Student: The target is a low molecular weight phosphotyrosine protein phosphatase from Dikarya: MSLKISVLFVCLGNICRSPMAEAVFRDEVQKAGVSDHFDIIDSCGTGAWHVGNLPDPRTVDVLTANGIYTEHLARKLKLTDFKKFDYVFAMDRSNLQNIKRVCPSDAKTQVALFGDYGSTGVSKIVEDPYYGGDDGFQLCYEQLVDFSRNFIQKVVR

The starting nanobody, numbered sequentially, is: QVQLQESGGGTVQPGGSLKLSCSAAPERRIYAYAMGWFRQAPGQEREFVAGISQLGRKTYYADSVKGRFTISRDNAMNAVYLQMNSVKAEDTAVYYCAATRSGIGLEKEENYAYWGQGTQVTVSS

In silico complex, binder last:
């Protein structure tokens, strides 16, 4: 009986970065042919401002340009997430601090920056692209592909 | 910043069929939105007709049109459709296409930020 891995991606609003991370990671798992090693792949936010909303159109645009689709609806991080997920990945350090503040002391969950899996020369921080131009969303996509591939290689083999 | 354009309106006999289309310019990505159709008859409040999720996996209908109308979308064509079958005199109205970023409450007019100008459907013998 092989253990399956569950992964949760977390940013502030769950409309820009973490829905992109979820969708990219799911796509990379499928491309690598290792879907049977993973159980739950999901995303959420540390804030509740956008709960119930679709991802930002700019996130959808970048994903669609790469043949990736999602109908994720924004939701807030819950205490039960620390029972369901083996990995809880922050997009930036503020996300990381907010996750750690609510993580139960007895949780077995690994809480870290997703960028800790980044290649040399790739920034570990997925910056919030909300107030920037479209370039920020493309940069997030590229970082998330890199992090996803490296994480999969490490935990599957 | 989505500019919607309805088309396909016209006159149809009772029991007949008509297909409405809603589109935007190619650079205006309606595939990032959930979509709805609303209608307004003379002297009446605007009412919900049908709604569709972003990828088209969920659809919603007003009771008055269930089984007769079908909402669909073609994201490659950047378009949403309303197939109207078995039309009745009561279906005579201006039909509006609308877009929302909300994934819930597609029947609620207040959730829609972007609206088309409307297209007239007239059911007469």
């Amino acid at each position: 009986m092989s253990l399956k891995i569950s992964v949760l991606f977390v940013c502030l609003g769950n409309i820009c970065r973490s829905p992109m991370a979820e969708a990219v990671f799911r796509d990379e798992v499928q491309k690598a042919g290792v879907s049977d090693h993973f159980d739950i792949i999901d995303s959420c936010g540390t804030g509740a401002w956008h709960v119930g909303n679709l991802p930002d159109p700019r996130t959808v645009d970048v994903l669609t340009a790469n043949g990736i689709y999602t109908e994720h609806l924004a939701r807030k991080l819950k205490l039960t997430d620390f029972k369901k997920f083996d990995y809880v990945f922050a997009m930036d350090r503020s996300n990381l601090q907010n996750i750690k503040r609510v993580c139960p002391s007895d949780a077995k969950t690994q809480v870290a920056l997703f960028g800790d899996y980044g290649s040399t020369g790739v920034s570990k921080i997925v910056e919030d692209p909300y107030y920037g131009g479209d370039d920020g969303f493309q940069l997030c996509y590229e970082q998330l592909v890199d992090f996803s591939r490296n994480f999969i290689q490490k935990v599957v083999r | 910043q989505v500019q919607l354009q309805e088309s396909g309106g016209g006159t149809v006999q009772p029991g007949g069929s008509l297909k409405l289309s809603c589109s935007a310019a190619p650079e205006r990505r309606i595939y990032a939105y959930a979509m709805g159709w609303f209608r307004q008859a003379p002297g009446q409040e605007r009412e919900f007709v049908a709604g569709i999720s972003q990828l088209g996996r969920k659809t919603y209908y007003a009771d008055s049109v269930k089984g007769r109308f079908t909402i669909s979308r073609d994201n490659a064509m950047n378009a949403v459709y309303l197939q109207m079958n078995s039309v009745k005199a009561e279906d005579t109205a201006v039909y509006y296409c609308a877009a929302t970023r909300s994934g819930i409450g597609l029947e609620k007019e207040e959730n829609y930020a972007y609206w088309g100008q409307g297209t007239q459907v007239t059911v007469s013998s």

Tutor: All structures and binding effects here are computed, not measured.

Student: In CDR1, binder Arg29 forms a salt bridge with target Asp61; Lys58, in CDR2, has no lasting contact. Could R29I+K58R tighten the predicted hold?

Tutor: Yes, it tightens, and this becomes the baseline. Ile29 gives up the bridge, but Arg58 forms one with target Glu71, and binder Tyr31 shifts toward target Tyr69. Either swap could be responsible.

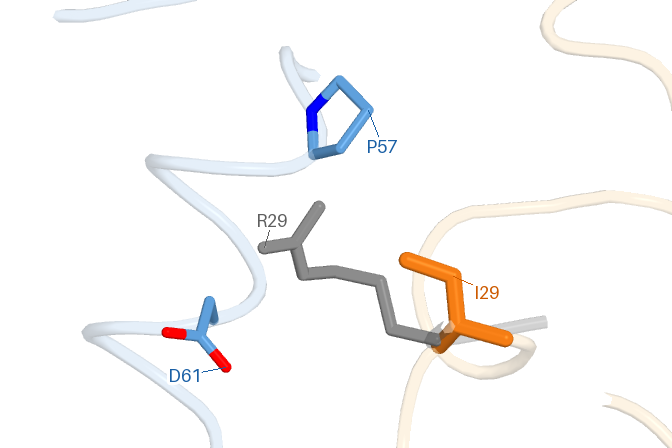
R29I near target Pro57 and Asp61, with the old side chain gray, the new orange and target residues blue. The close-ups each come from a single predicted structure, whose polar contacts are dashed; the discussion ignores those that don't recur across predictions.

Student: Binder Tyr33 grazes target Leu54 and Pro57, while Gly103, in CDR3, hydrogen-bonds backbone to backbone with target Gly52. Does Y33Q+G103A improve predicted binding?

Tutor: No, it declines sharply, with no reliable placement. Losing the ring or crowding the glycine's close approach might explain it.

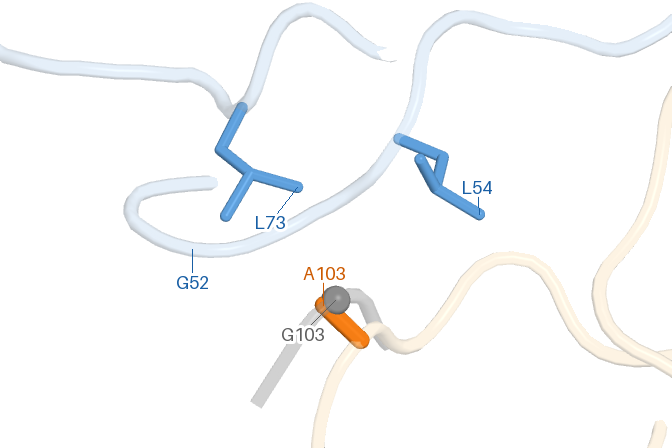
G103A near target Gly52, Leu54 and Leu73.

Student: Binder Tyr31 rests against target Thr64 and Tyr69, and Arg58 pairs with target Glu71. Would Y31G+R58T improve our predicted hit?

Tutor: No, a setback. Gly31 only brushes target Val60, and Thr58 makes no lasting contact. Both the lost aromatic surface and the lost charge probably matter.

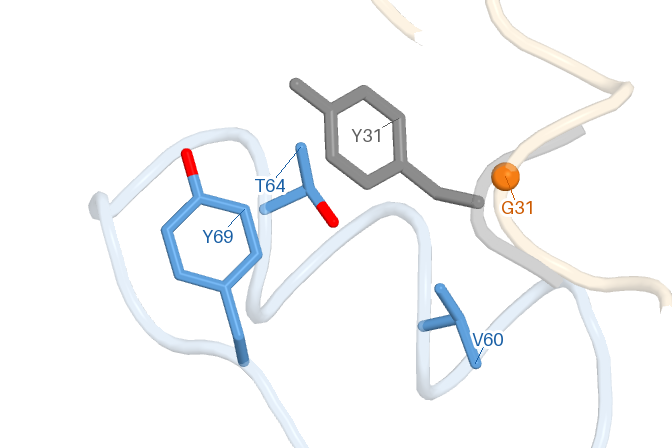
Y31G near target Val60, Thr64 and Tyr69.

Student: Binder Leu55 touches target Tyr69 and Glu71, with a backbone hydrogen bond to the latter, which binder Arg57 also touches. What's the computed outcome of L55N+R57E?

Tutor: A large reduction, leaving the pose uncertain. Glu57 could repel that target glutamate, and Asn55 offers less hydrophobic surface.

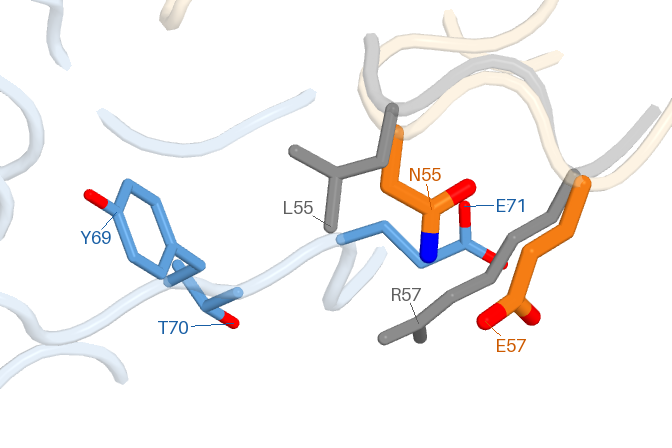
L55N+R57E near target Tyr69, Thr70 and Glu71.

Student: Binder Ser53 hydrogen-bonds to target Glu71; Glu109, in CDR3, has no lasting contact. Does S53N+E109R push predicted affinity up or down?

Tutor: Up, giving a new baseline. Asn53 keeps the bond, binder Arg57 takes over Arg58's bridge, and binder Gln54 bonds to target Thr70's backbone, though binder Leu55 loses its backbone bond. CDR2 may sit better, but Arg109, despite staying clear, could help by making the binder more positive.

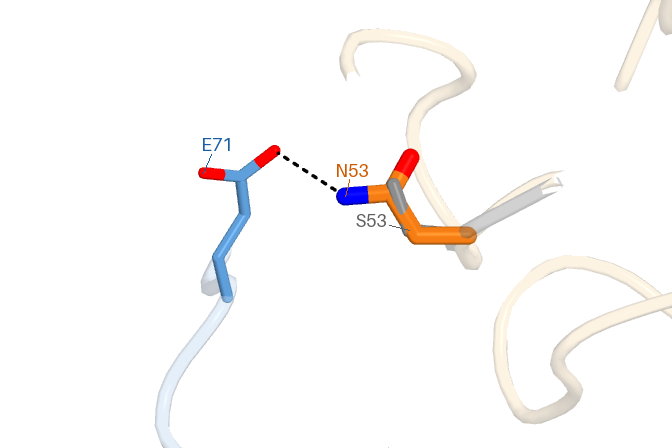
S53N beside target Glu71.

Student: Binder Tyr33 lies against target Pro57, and Arg57 bridges to target Glu71. Is Y33P+R57L predicted to at least match the baseline?

Tutor: No, it falls far short, with no dependable pose. Leucine cannot form the salt bridge, and proline may distort CDR1.

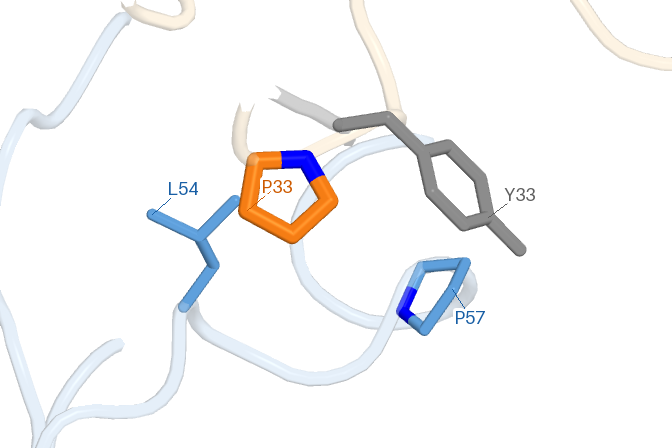
Y33P overlaid on the baseline pose, near target Leu54 and Pro57.

Student: Binder Gln54 bonds to target Thr70's backbone, and Ile104 skims target Gly52 and Leu73. Could Q54Y+I104F tighten the modelled hold?

Tutor: No, it is much looser, and the placement is doubtful. Either ring may be too bulky.

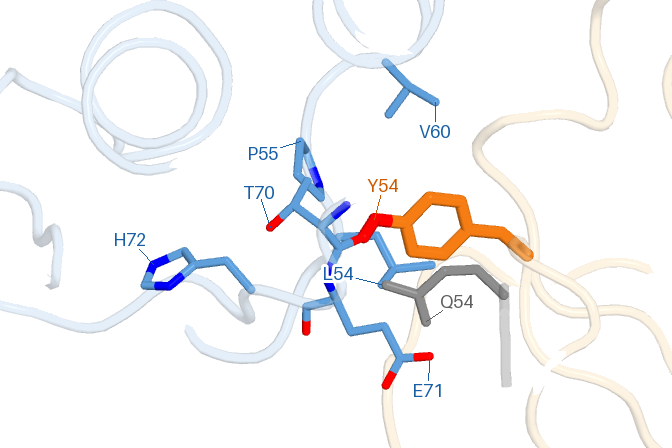
Q54Y near target Leu54, Thr70 and Glu71.

Student: In CDR1, binder Arg28 pairs with target Asp61, and Tyr33 meets target Pro57. Does R28I+Y33F improve predicted binding?

Tutor: No, it declines steeply. Phe33 keeps its contact, but the bridge disappears, along with hydrogen bonds from binder Asn53 and Gln54. I suspect the lost charge, though the missing hydroxyl could also count.

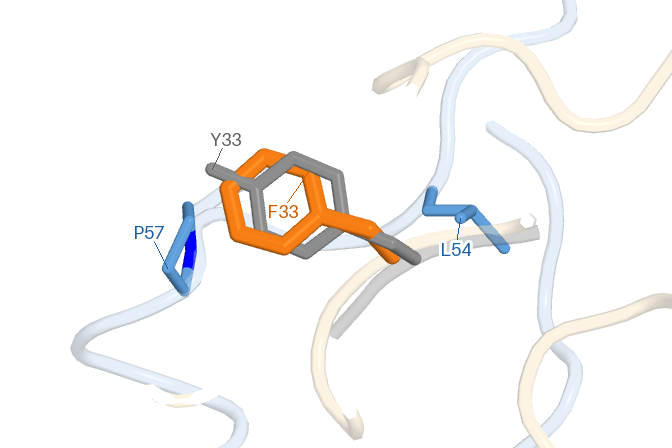
Y33F near target Leu54 and Pro57.

Student: Binder Leu55 sits against target Tyr69 and Glu71. Would L55F improve our predicted hit?

Tutor: No, a setback. Phenylalanine touches the same residues, so the contacts don't explain it; leucine's shape may simply fit better.

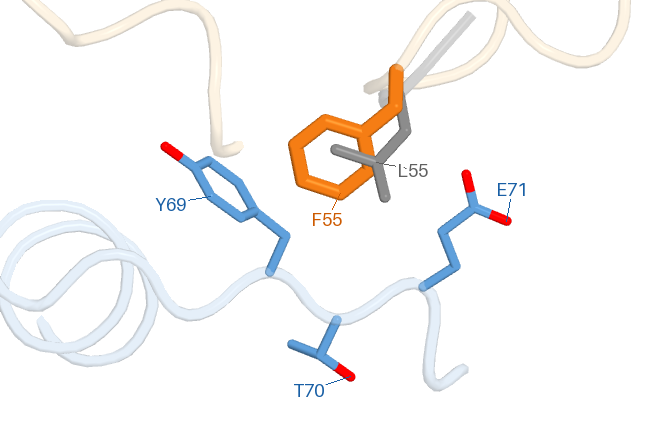
L55F near target Tyr69, Thr70 and Glu71.

Student: Binder Tyr33 and CDR3's Arg101 both touch target Pro57, and Arg101 hydrogen-bonds to the backbone of target Leu54 and Pro55. What's the computed outcome of Y33E+R101Y?

Tutor: A large reduction, without a credible pose. Tyrosine is unlikely to reproduce arginine's bonds, and glutamate puts charge against a nonpolar patch.

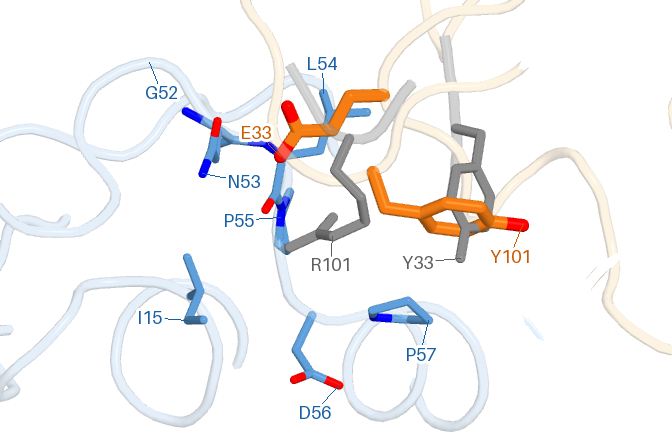
Y33E+R101Y overlaid on the baseline pose, near target Leu54, Pro55 and Pro57.

Student: Binder Gln54 bonds to target Thr70, and Leu55 contacts target Tyr69 and Glu71. Which way does Q54Y+L55Y push predicted affinity?

Tutor: Far down, with no trustworthy placement. As in the earlier variants with rings here, CDR2 may lack room.

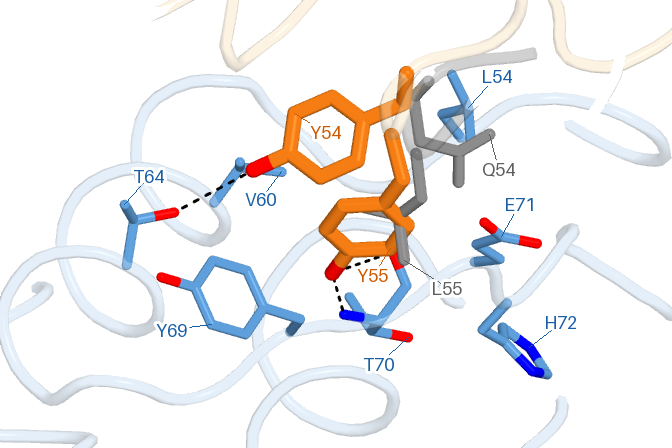
Q54Y+L55Y near target Tyr69, Thr70 and Glu71.

Student: Binder Ile29 has no lasting target contact. Does reverting it with I29R clear the baseline's predicted bar?

Tutor: No, it falls far short. Arg29 only grazes target Asp61, binder Tyr31 leaves target Tyr69, and binder Asn53 and Arg57 lose contacts with target Glu71. Isoleucine seems to help indirectly, perhaps by shaping CDR1.

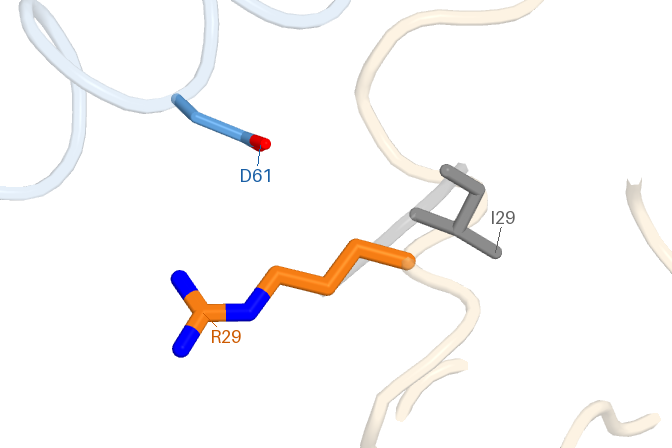
I29R near target Asp61.

Student: Binder Ala32 nestles against target Pro57 and Val60, and Asn53 bonds to target Glu71. Could A32G+N53D tighten the predicted hold?

Tutor: No, it loosens greatly. Gly32 makes only glancing contacts, and Asp53 brings negative charge near that glutamate. Both plausibly hurt.

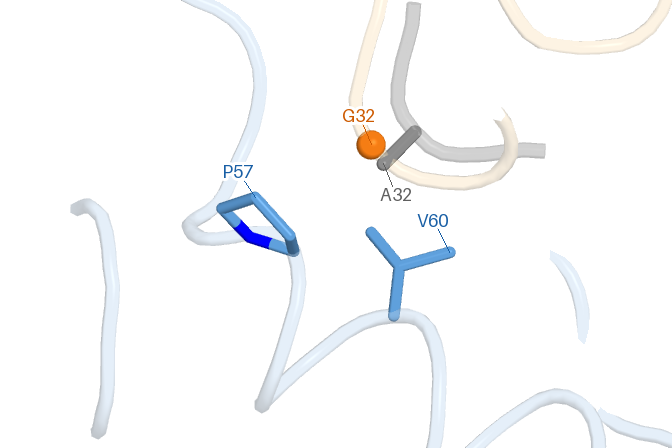
A32G near target Pro57 and Val60.

Student: Binder Arg57 pairs with target Glu71, and Arg101 grips the backbone of target Leu54 and Pro55. Does R57G+R101K improve modelled binding?

Tutor: No, it declines heavily, and the pose is unresolved. Glycine removes the bridge, while lysine keeps the charge but may miss arginine's hydrogen-bond geometry.

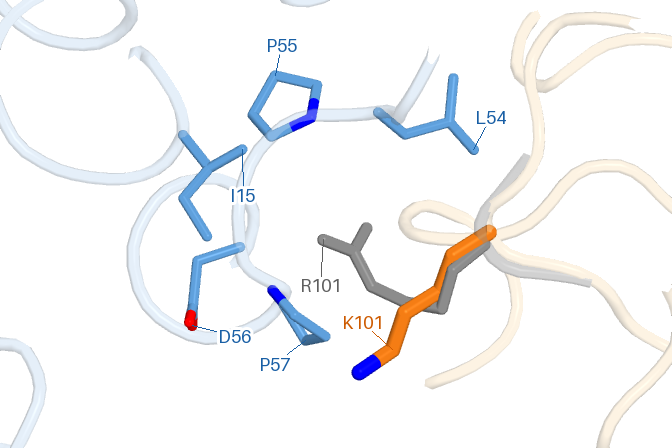
R101K overlaid on the baseline pose, near target Leu54, Pro55 and Pro57.

Student: Again take binder Ala32, against target Pro57 and Val60, and Asn53, bonded to target Glu71. Would A32P+N53K improve our predicted hit?

Tutor: No, a major setback, with no convincing placement. Proline may strain the loop, or lysine may be too long despite its complementary charge.

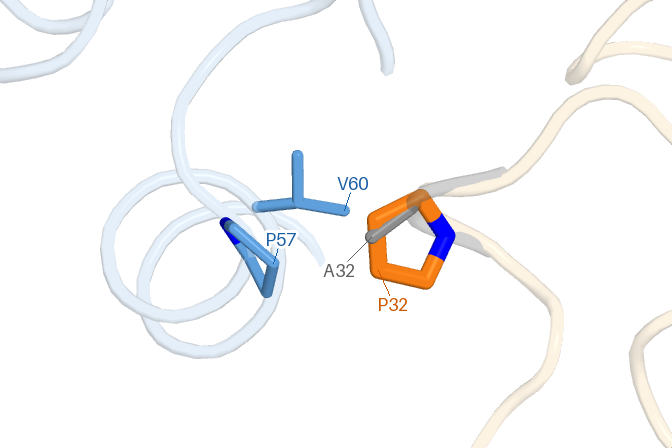
A32P overlaid on the baseline pose, near target Pro57 and Val60.

Student: Binder Gln54 bonds to target Thr70's backbone. What's the computed outcome of Q54N?

Tutor: A large improvement, making this the baseline. Asn54 keeps that bond and also settles against target Leu54. One carbon shorter, the amide probably fits more snugly.

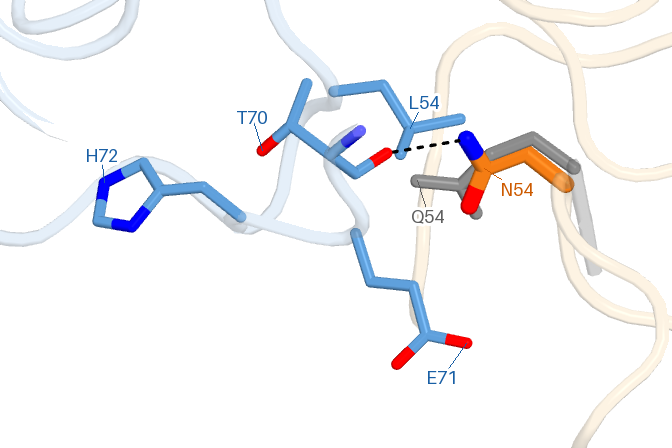
Q54N near target Leu54, Thr70 and Glu71.

Student: Binder Tyr33 leans on target Pro57. Does Y33L push predicted affinity up or down?

Tutor: Down. Leu33 merely brushes target Leu54. Although binder Ile29 now reaches target Pro57, binder Arg101 loses its bond to target Pro55. The ring may both cover the proline and support that arginine.

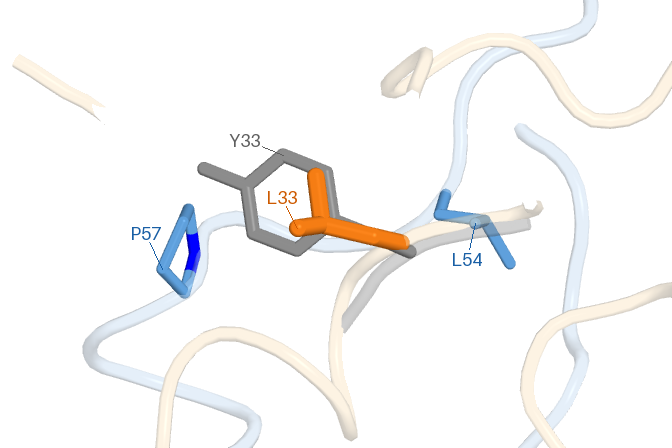
Y33L near target Leu54 and Pro57.

Student: Binder Asn53 bonds to target Glu71; Asn54 bonds to target Thr70 and touches target Leu54. Is N53K+N54L predicted to at least match the baseline?

Tutor: No, it falls far short, with no reliable pose. Leucine's side chain cannot hydrogen-bond, and lysine may again be too long.

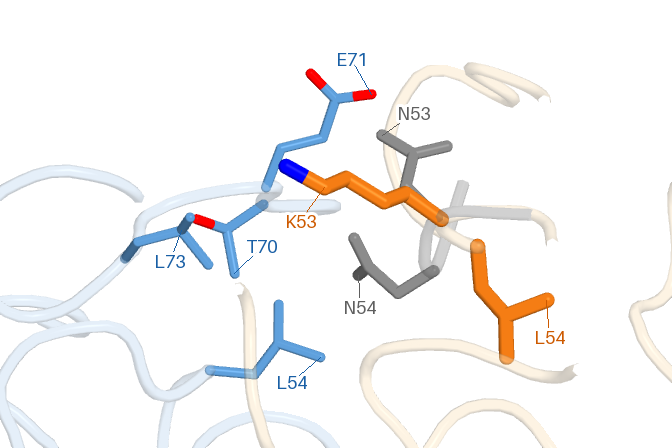
N53K+N54L overlaid on the baseline pose, near target Leu54, Thr70 and Glu71.

Student: Which design comes out best?

Tutor: The one carrying R29I+S53N+Q54N+K58R+E109R, predicted to bind far better than the start, with a confidently modelled interface: QVQLQESGGGTVQPGGSLKLSCSAAPERIIYAYAMGWFRQAPGQEREFVAGINNLGRRTYYADSVKGRFTISRDNAMNAVYLQMNSVKAEDTAVYYCAATRSGIGLEKRENYAYWGQGTQVTVSS

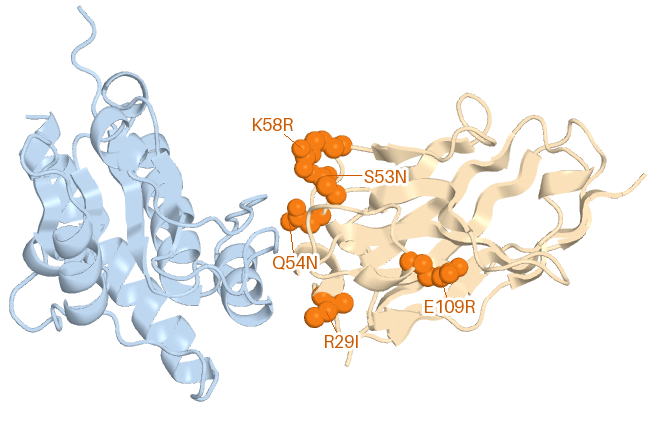
The final complex, target pale blue and binder pale orange, with changed side chains as orange spheres.

Student: What does this target want from a binder?

Tutor: The predictions favor short amides at binder positions 53 and 54, bonding to target Glu71 and Thr70's backbone. Beside them, binder Leu55 covers target Tyr69 and Arg57 pairs with target Glu71.

In CDR1, they favor Tyr31, Ala32 and Tyr33 over the target's Pro57, Val60, Thr64 and Tyr69, with Arg28 facing target Asp61 and isoleucine rather than arginine at 29. In CDR3, Arg101 and Gly103 hold the target's backbone at Gly52, Leu54 and Pro55.

They disfavor acids near target Glu71, rings at binder 54 or 55, prolines at 32 or 33, and replacing Tyr33. Many of these lessons rest on paired swaps; the clearest single-swap support is for binder Ile29, Tyr33, Asn54 and Leu55.